# Designing an antibody against a DUF2493 domain-containing protein

Our target is a DUF2493 domain-containing protein from Pseudomonadota: MTIIVCGGRHFSNYSYLHGFLNCLNIIRPITRIRHGNASGADTYADEWARNLGIPREPCPAHWVRYGKAAGPIRNGDMLSMGDVDLVVAFPGGRGTADMVEQAKAAGVGVILA

Our starting antibody Fv, numbered sequentially along each chain: VH: QVQLQQSGPELVKPGASVKISCKASGYTFTDSPMNWVKQRPGQGLEWIGRILLKYDFTNYSEKFKGKATLTADKSSSTAYMHLSSLTSVDSAVYFCARGPKGTVVGIYLDYWGQGTSVTVSS VL: DILLTQSPAILSVSPGERVSLSCRASQSVSKFLHWYQQRTNGSPRPLIKYASTSLSGIPSRFSGSGSGTDFTLNINSVESEDIADYFCQQGKGLLLTFGAGTKLELK

Backbone model:
């Protein structure tokens, strides 16, 4: 499945994130991850996928072009770029809450990790 | 009980401007994007643009850049569309329509205003 | 720009007939294709979101299918109240576009 990973920029629990994604991957194989290319959870998810040879799609926000809307637009783009099976949300702030809200509105399943 | 109540019909002369209002009720105004759509008599629907009210971001269809300007007053939960330099092709019904709560892209328009008729005549 | 082509432009039917309305996108919109009904002098009403998900309160005779570029709205037994214009709309990205519509009318 293709998943989106989100979470806080200051999320630091690398072992928890690795363990969670390892367990999820056993239950339903992860074939691609998409993330916002931020620090914290995004970086750890990217490293997890790289270590396993799973394709990665970093999606940076365009802050100069969109200002404070850049994060929300990038989150929406991640949902619309192609079929997404699941959003996995690690603890985070306003940006993570926005990703979860948009996923629910688009009918994409969400796991709060 | 989401409602979008638009201002009344406008009859204007060529070259004039008009400002249409859309008052929202029954939901938190900034939680949903506000869109505007044009429909000429017997014709289809044309998307004009939207405001992402939560983020104060506005974008337009290329056809309507320079013609339409979208604004909002959050304190009165009212969206506005200003149309400038009106000509006969601007005679149409104009709808406000919101996107679902928490949406940014990939949206459909879940609630629509009743429409505002604008007639440009000499 | 993502163009949506609806066909046919006009469809004449008798009550009880099954009909299919086509919407074709110039490029993939994944599942982000939505359908609206507009009765004479009315505002558009959403029928189907995300290609196949019915809105609350929409009669079960309406169904949507498709993904990518080819989409269909089905009405499995047309009723007189279904006489209206039908529009598809894509919302992929920041730009929205509508198809030109299909007018459904009585024979």
């Amino acid at each position: 499945m293709t998943i989106i990973v989100c979470g806080g920029r200051h999320f630091s629990n690398y072992s928890y994130l690795h363990g969670f994604l390892n367990c999820l991957n056993i239950i339903r194989p992860i074939t691609r991850i998409r993330h916002g290319n931020a620090s914290g959870a995004d970086t750890y998810a990217d490293e997890w996928a790289r270590n396993l040879g799973i394709p990665r799609e970093p999606c940076p926000a365009h802050w100069v072009r969109y200002g404070k809307a850049a994060g929300p637009i990038r989150n929406g783009d991640m949902l619309s770029m192609g079929d997404v099976d699941l959003v996995v949300a690690f603890p985070g702030g306003r940006g993570t809450a926005d990703m979860v809200e948009q996923a629910k509105a688009a009918g994409v399943g969400v796991i709060l990790a | 009980q989401v409602q979008l109540q638009q201002s009344g019909p406008e009859l204007v002369k060529p070259g004039a401007s008009v400002k249409i209002s859309c008052k929202a009720s029954g939901y938190t105004f900034t939680d949903s994007p506000m869109n505007w759509v044009k429909q000429r008599p017997g014709q289809g629907l044309e998307w004009i643009g939207r405001i992402l009210l939560k983020y104060d971001f506005t974008n337009y269809s290329e056809k309507f850049k320079g013609k339409a300007t979208l604004t909002a007053d959050k304190s009165s939960s009212t969206a506005y569309m200003h149309l400038s330099s009106l000509t006969s092709v601007d005679s149409a019904v104009y709808f406000c329509a919101r996107g679902p709560k928490g949406t940014v892209v990939g949206i459909y328009l879940d609630y629509w205003g009743q429409g505002t008729s604008v007639t440009v005549s000499s | 720009d993502i163009l949506l082509t609806q066909s046919p432009a006009i469809l004449s039917v008798s009550p009880g007939e099954r009909v299919s309305l086509s919407c074709r996108a110039s490029q993939s919109v994944s599942k982000f294709l939505h359908w609206y009904q507009q009765r004479t002098n009315g505002s558009p009403r959403p029928l189907i979101k995300y290609a196949s998900t019915s809105l609350s309160g929409i009669p079960s005779r309406f169904s949507g299918s498709g993904s990518g570029t080819d989409f269909t709205l089905n009405i499995n037994s047309v009723e007189s109240e279904d006489i209206a214009d039908y529009f598809c709309q894509q919302g992929k990205g920041l730009l929205l576009t509508f198809g030109a519509g299909t007018k459904l009318e009585l024979k």

The structures and effects that follow are all model predictions, untested by experiment.

## Light L94I

We begin in CDR-L3, where light Leu94 rests against the target's Tyr66 and Ile73. Benchmarked against the parent, our best design so far, L94I ranks about equally for predicted binding. Isoleucine keeps both contacts, so this hydrophobic patch seems to accept either shape. We keep the parent.

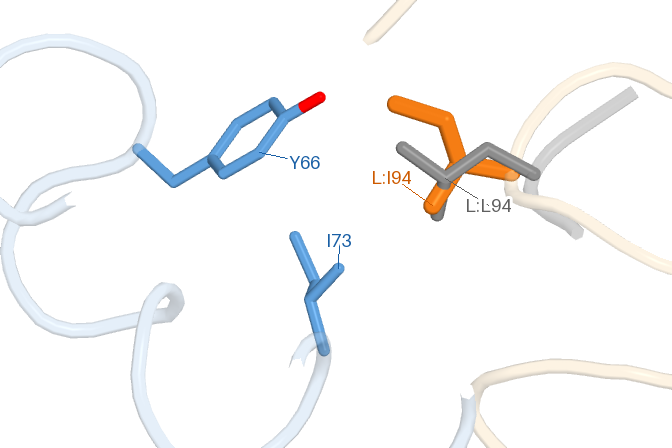
Light L94I beside target Tyr66 and Ile73, with the old side chain gray, the new one orange and the target blue. Only one of the repeated predictions is pictured each time, with dashes for its possible hydrogen bonds; only those that persist from model to model count as bonds in the text.

## Heavy L52I

In CDR-H2, heavy Leu52 only grazes the target's Ile73. Our model suggests that L52I does little to recognition of the target. Isoleucine makes no lasting contact, but there was probably little to lose. Leucine stays.

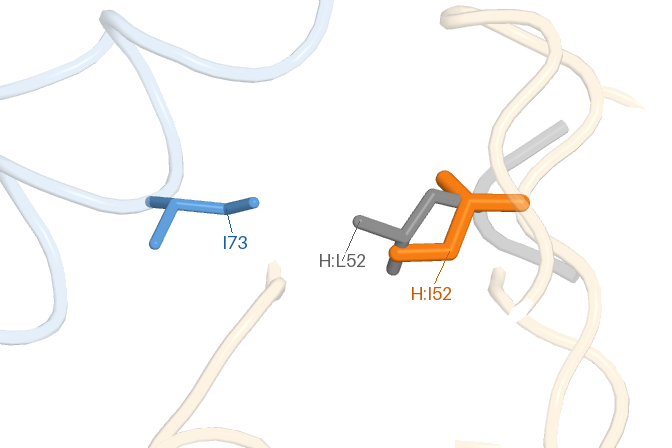
Heavy L52I near target Ile73.

## Heavy V104E and light L94F

Heavy Val104, in CDR-H3, nestles against the target's Pro72, Ile73 and Gln102, while light Leu94 meets Tyr66 and Ile73. Swap in V104E and L94F, and we get a far weaker predicted binder, with no reliable placement on the target. Burying a charge against proline and isoleucine could be costly, as could the bulkier ring, but we cannot separate the two. Neither is kept.

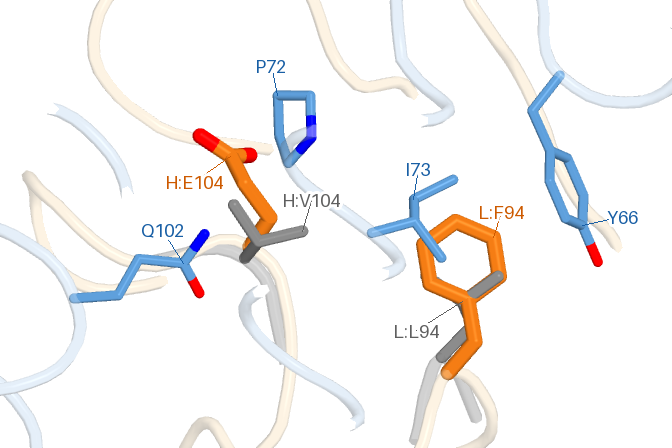
Heavy V104E and light L94F with target Tyr66, Pro72, Ile73 and Gln102.

## Heavy V105R

Next door, heavy Val105 lies against Gly76 in a target helix. The prediction for V105R places it below the parent. Yet arginine still touches Gly76, hydrogen-bonds to the backbone of Ile73 and forms a salt bridge with Asp77. Those gains may not repay the cost of confining a long, charged side chain and stripping away its water. Valine stays.

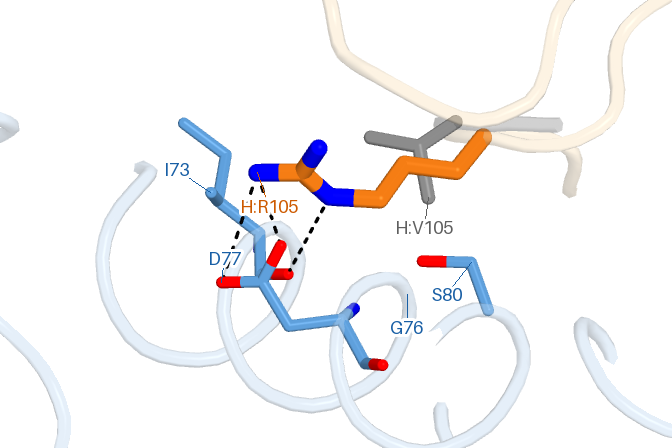
Heavy V105R with target Ile73, Gly76, Asp77 and Ser80.

## Heavy F57H and V105K

Heavy Phe57 covers the target's Tyr66, Ala69 and Ile73, and heavy Val105 again starts on Gly76. Under F57H and V105K, predicted affinity drops sharply. Histidine retains all three partners, and lysine adds a salt bridge to Asp77. Lysine may share arginine's difficulty, and polar histidine may suit a greasy patch poorly, though their shares are unknown. We discard both.

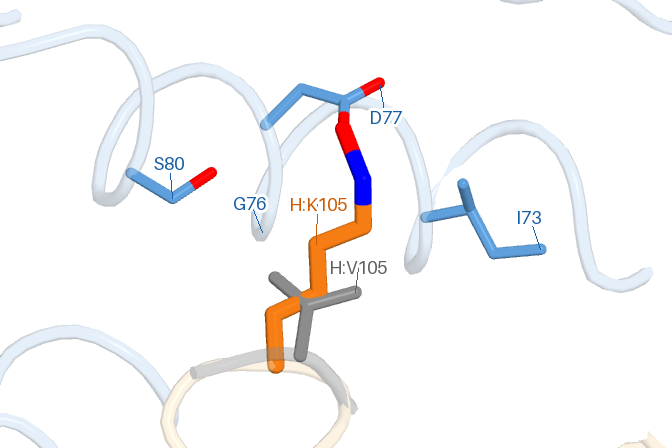
Heavy V105K with target Ile73, Gly76, Asp77 and Ser80.

## Heavy D56Y

Heavy Asp56 forms a salt bridge with Lys68, on a target loop. The D56Y variant shows essentially unchanged binding in the model. Tyrosine finds no steady partner, so the bridge appears dispensable, perhaps because water competes for both charges. The parent stands.

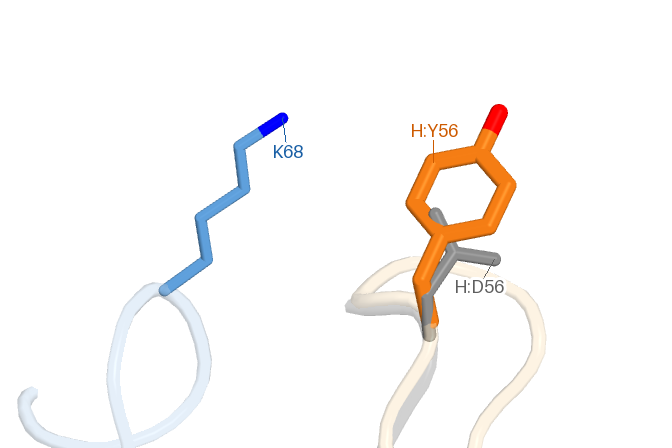
Heavy D56Y near target Lys68.

## Heavy D56G, heavy G102S and light K31R

Here heavy Asp56 starts paired with Lys68, heavy Gly102 skims the target's Glu101 and Gln102, and light Lys31 skims its Ala106 and Val108. Against the parent, the variant carrying D56G, G102S and K31R ranks far lower for predicted binding. The model cannot place it with confidence. Having just seen that salt bridge go harmlessly, we might suspect altered loop shapes from adding or removing glycine, but no mutation is isolated. All are dropped.

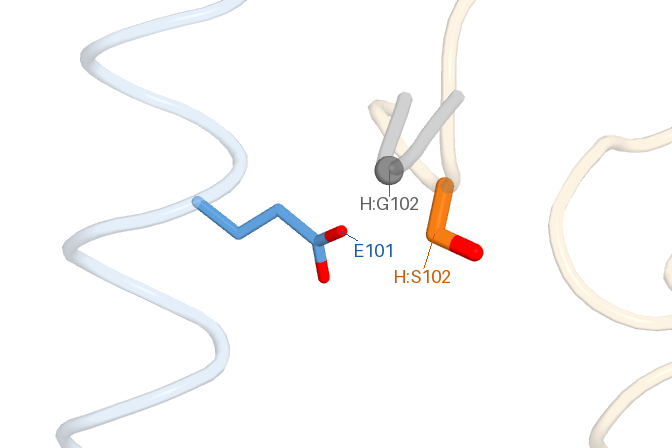
Heavy G102S near target Glu101, with the variant laid onto the earlier design's pose.

## Light Y50F

In CDR-L2, light Tyr50 leans on the target's Ala106 and hydrogen-bonds to the backbone of Ala105. Our model suggests that Y50F enhances recognition. The hydrogen bond goes, and the ring now packs against both alanines. Their small, nonpolar side chains plausibly suit a plain ring in this arrangement. This becomes the parent.

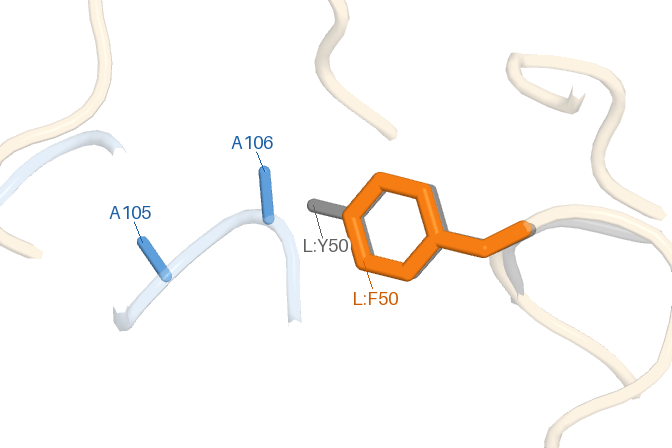
Light Y50F with target Ala105 and Ala106.

## Light F32G and L94I

Light Phe32, in CDR-L1, sits on the target's Leu79 and Ser80, and light Leu94 on Tyr66 and Ile73. Swap in F32G and L94I, and the antibody ends up a stronger predicted binder.

Gly32 makes a backbone-to-backbone hydrogen bond with target Met81, while Ile94 keeps leucine's partners. Heavy Leu52 and Val105 now pack against Ile73. Light Ser30 gains Met81 but loses Gly82 and its hydrogen bond to Asp83, and light Phe50 leaves Ala105. Since L94I alone was neutral earlier, F32G is the likelier cause: removing the ring may let the backbones approach. Both mutations go forward.

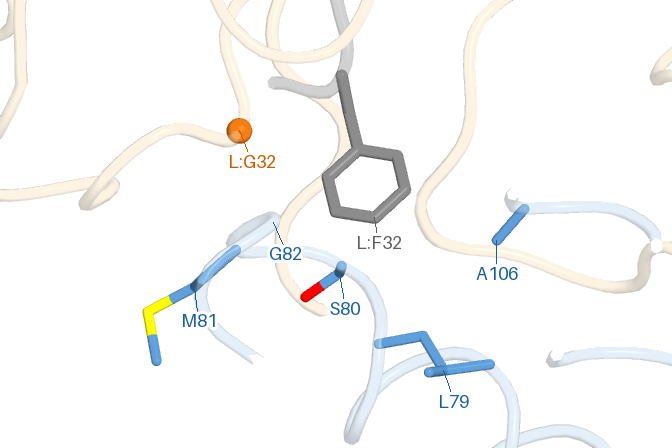
Light F32G with target Leu79, Ser80, Met81, Gly82 and Ala106.

## Heavy V105G

Heavy Val105 now touches both Ile73 and Gly76 on the target. The model places V105G below the parent. Glycine holds neither contact. Together with the charged replacements, this suggests a site that wants to be filled by something compact and nonpolar. We retain valine.

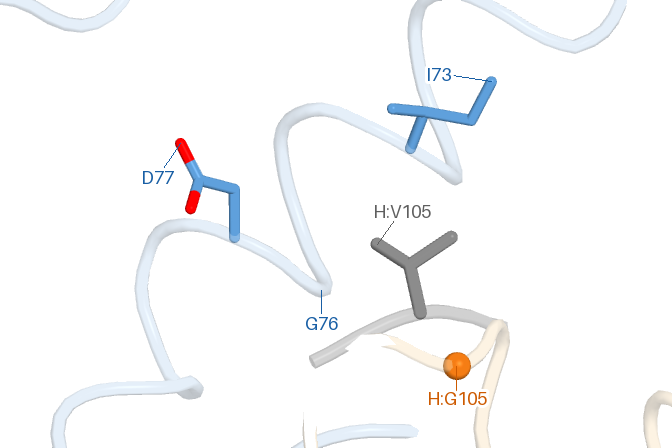
Heavy V105G with target Ile73, Gly76 and Asp77.

## Heavy K101E, heavy T103S and light V29I

These positions are at the fringe. Heavy Lys101 brushes the target's Ala105, heavy Thr103 its Gln102 and Ala105, and light Val29 its Met81. Under K101E, T103S and V29I, predicted affinity goes up. The new residues make the same faint contacts, which leaves the gain unexplained. We carry all three forward without crediting any one.

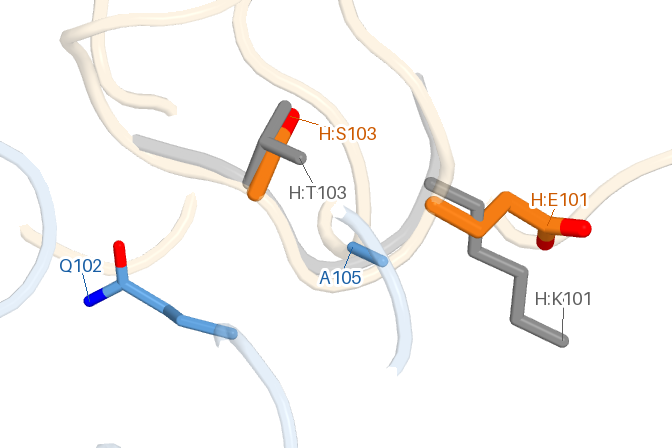
Heavy T103S and K101E near target Gln102 and Ala105.

## Light F50Y

Light Phe50 by now contacts the target's Ser80, Gly82 and Ala106. The F50Y variant shows about the same predicted binding. Tyrosine keeps Gly82 and Ala106, loses Ser80, and does not recover its hydrogen bond to Ala105. So phenylalanine's earlier advantage seems to depend on surroundings that have since changed. The parent keeps Phe50.

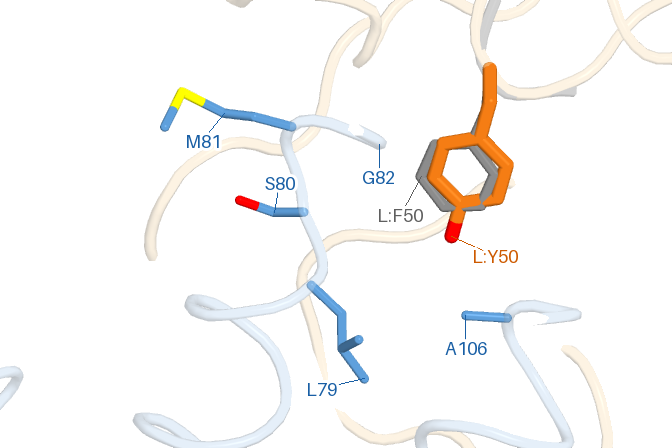
Light F50Y with target Leu79, Ser80, Met81, Gly82 and Ala106.

## Heavy G102I

Heavy Gly102 lies just within reach of the target's Glu101, Gln102 and Ala105. Compared with the parent, G102I ranks lower for predicted binding. Isoleucine packs against Glu101 and Ala105, heavy Val105 reaches Asp77, and light Ser30 regains its bond to Asp83. But heavy Ile107 and light Phe50 both lose Ala106. A side chain here may push the loop out of position, which would also fit the design containing G102S. Glycine stays.

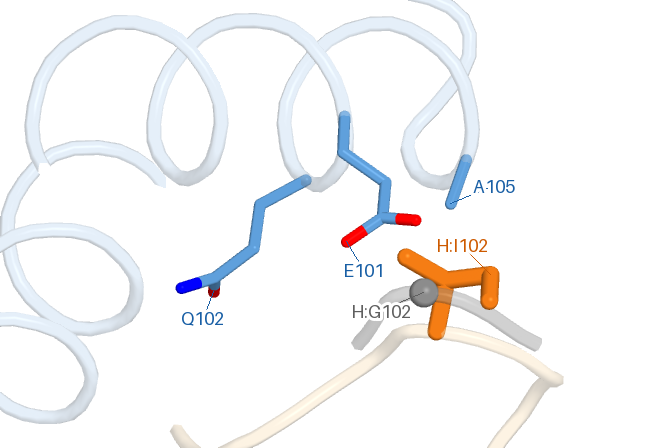
Heavy G102I with target Glu101, Gln102 and Ala105.

## Light I29V and I94F

Light Ile29 grazes the target's Met81, and light Ile94 rests on Tyr66 and Ile73. Our model suggests that I29V with I94F hinders recognition. Valine still grazes Met81, while phenylalanine keeps both partners and adds Asp77. The ring may crowd this site, as Phe94 appeared in an earlier losing pair too, but I29V also undoes part of a favorable combination. We adopt neither.

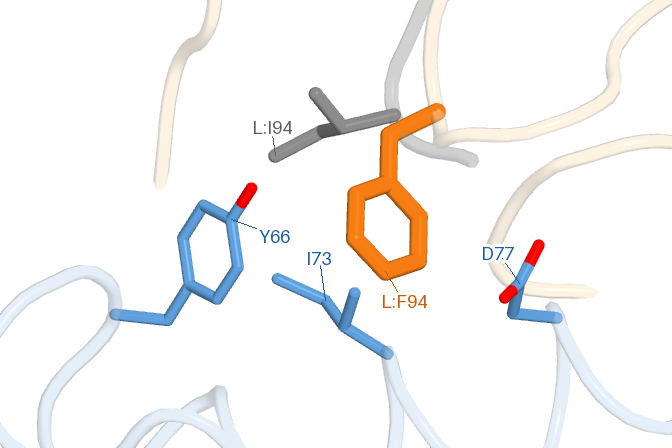
Light I94F with target Tyr66, Ile73 and Asp77.

## Heavy S103R and light G93M

Heavy Ser103 lightly touches the target's Gln102 and Ala105, and the backbone of light Gly93 hydrogen-bonds to its Asp77. Swap in S103R and G93M, and we have a weaker predicted binder. Arginine bonds to the backbone of Gly76 and packs against Ala105 and Ala106. Methionine keeps the bond to Asp77 and leans on that residue, as heavy Val105 now does. Once again, heavy Ile107 and light Phe50 lose Ala106, suggesting that added bulk displaces useful packing. Both mutations are left behind.

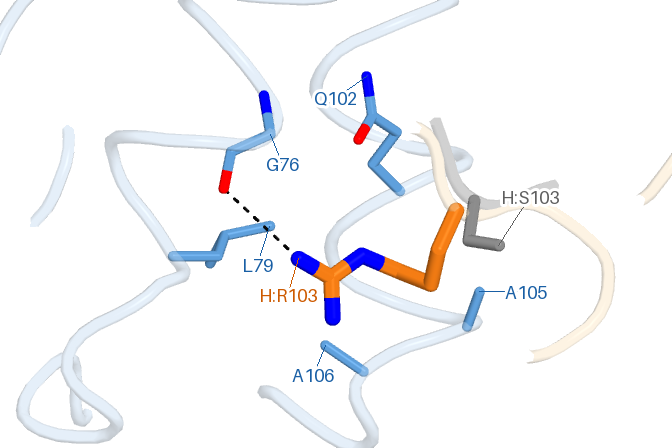
Heavy S103R with target Gly76, Leu79, Gln102, Ala105 and Ala106.

## What this target wants

Our best design carries heavy K101E and T103S with light V29I, F32G, Y50F and L94I. Its predicted binding is far better than the starting antibody's, and its interface is modelled with confidence.

Here is its sequence: VH: QVQLQQSGPELVKPGASVKISCKASGYTFTDSPMNWVKQRPGQGLEWIGRILLKYDFTNYSEKFKGKATLTADKSSSTAYMHLSSLTSVDSAVYFCARGPEGSVVGIYLDYWGQGTSVTVSS VL: DILLTQSPAILSVSPGERVSLSCRASQSISKGLHWYQQRTNGSPRPLIKFASTSLSGIPSRFSGSGSGTDFTLNINSVESEDIADYFCQQGKGILLTFGAGTKLELK

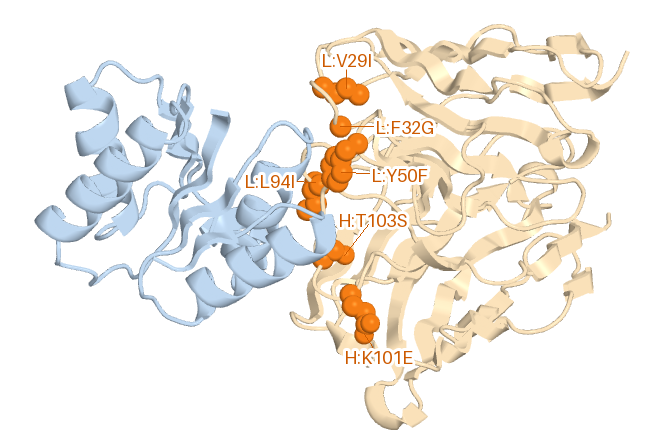
The final complex, with the target pale blue, the binder pale orange and side chains that differ from the start as orange spheres.

The predictions favor a hydrophobic cluster around target Ile73: heavy Leu52 and Phe57, compact valines at heavy 104 and 105, and leucine or isoleucine at light 94. Beside it, heavy Tyr55 covers Ala69 and Pro72 and hydrogen-bonds to Asp98. Target Ala106 is best kept covered by heavy Ile107 and an aromatic ring at light 50.

Elsewhere, the predictions favor small residues: glycine at heavy 102, and glycines at light 32 and 93, whose backbones bond to target Met81 and Asp77. They discourage charging or emptying heavy 105 and adding bulk at the edge of CDR-H3. And notice that salt bridges are a poor guide here: losing the one to Lys68 makes little predicted difference, and both designs that gain one to Asp77 fall behind.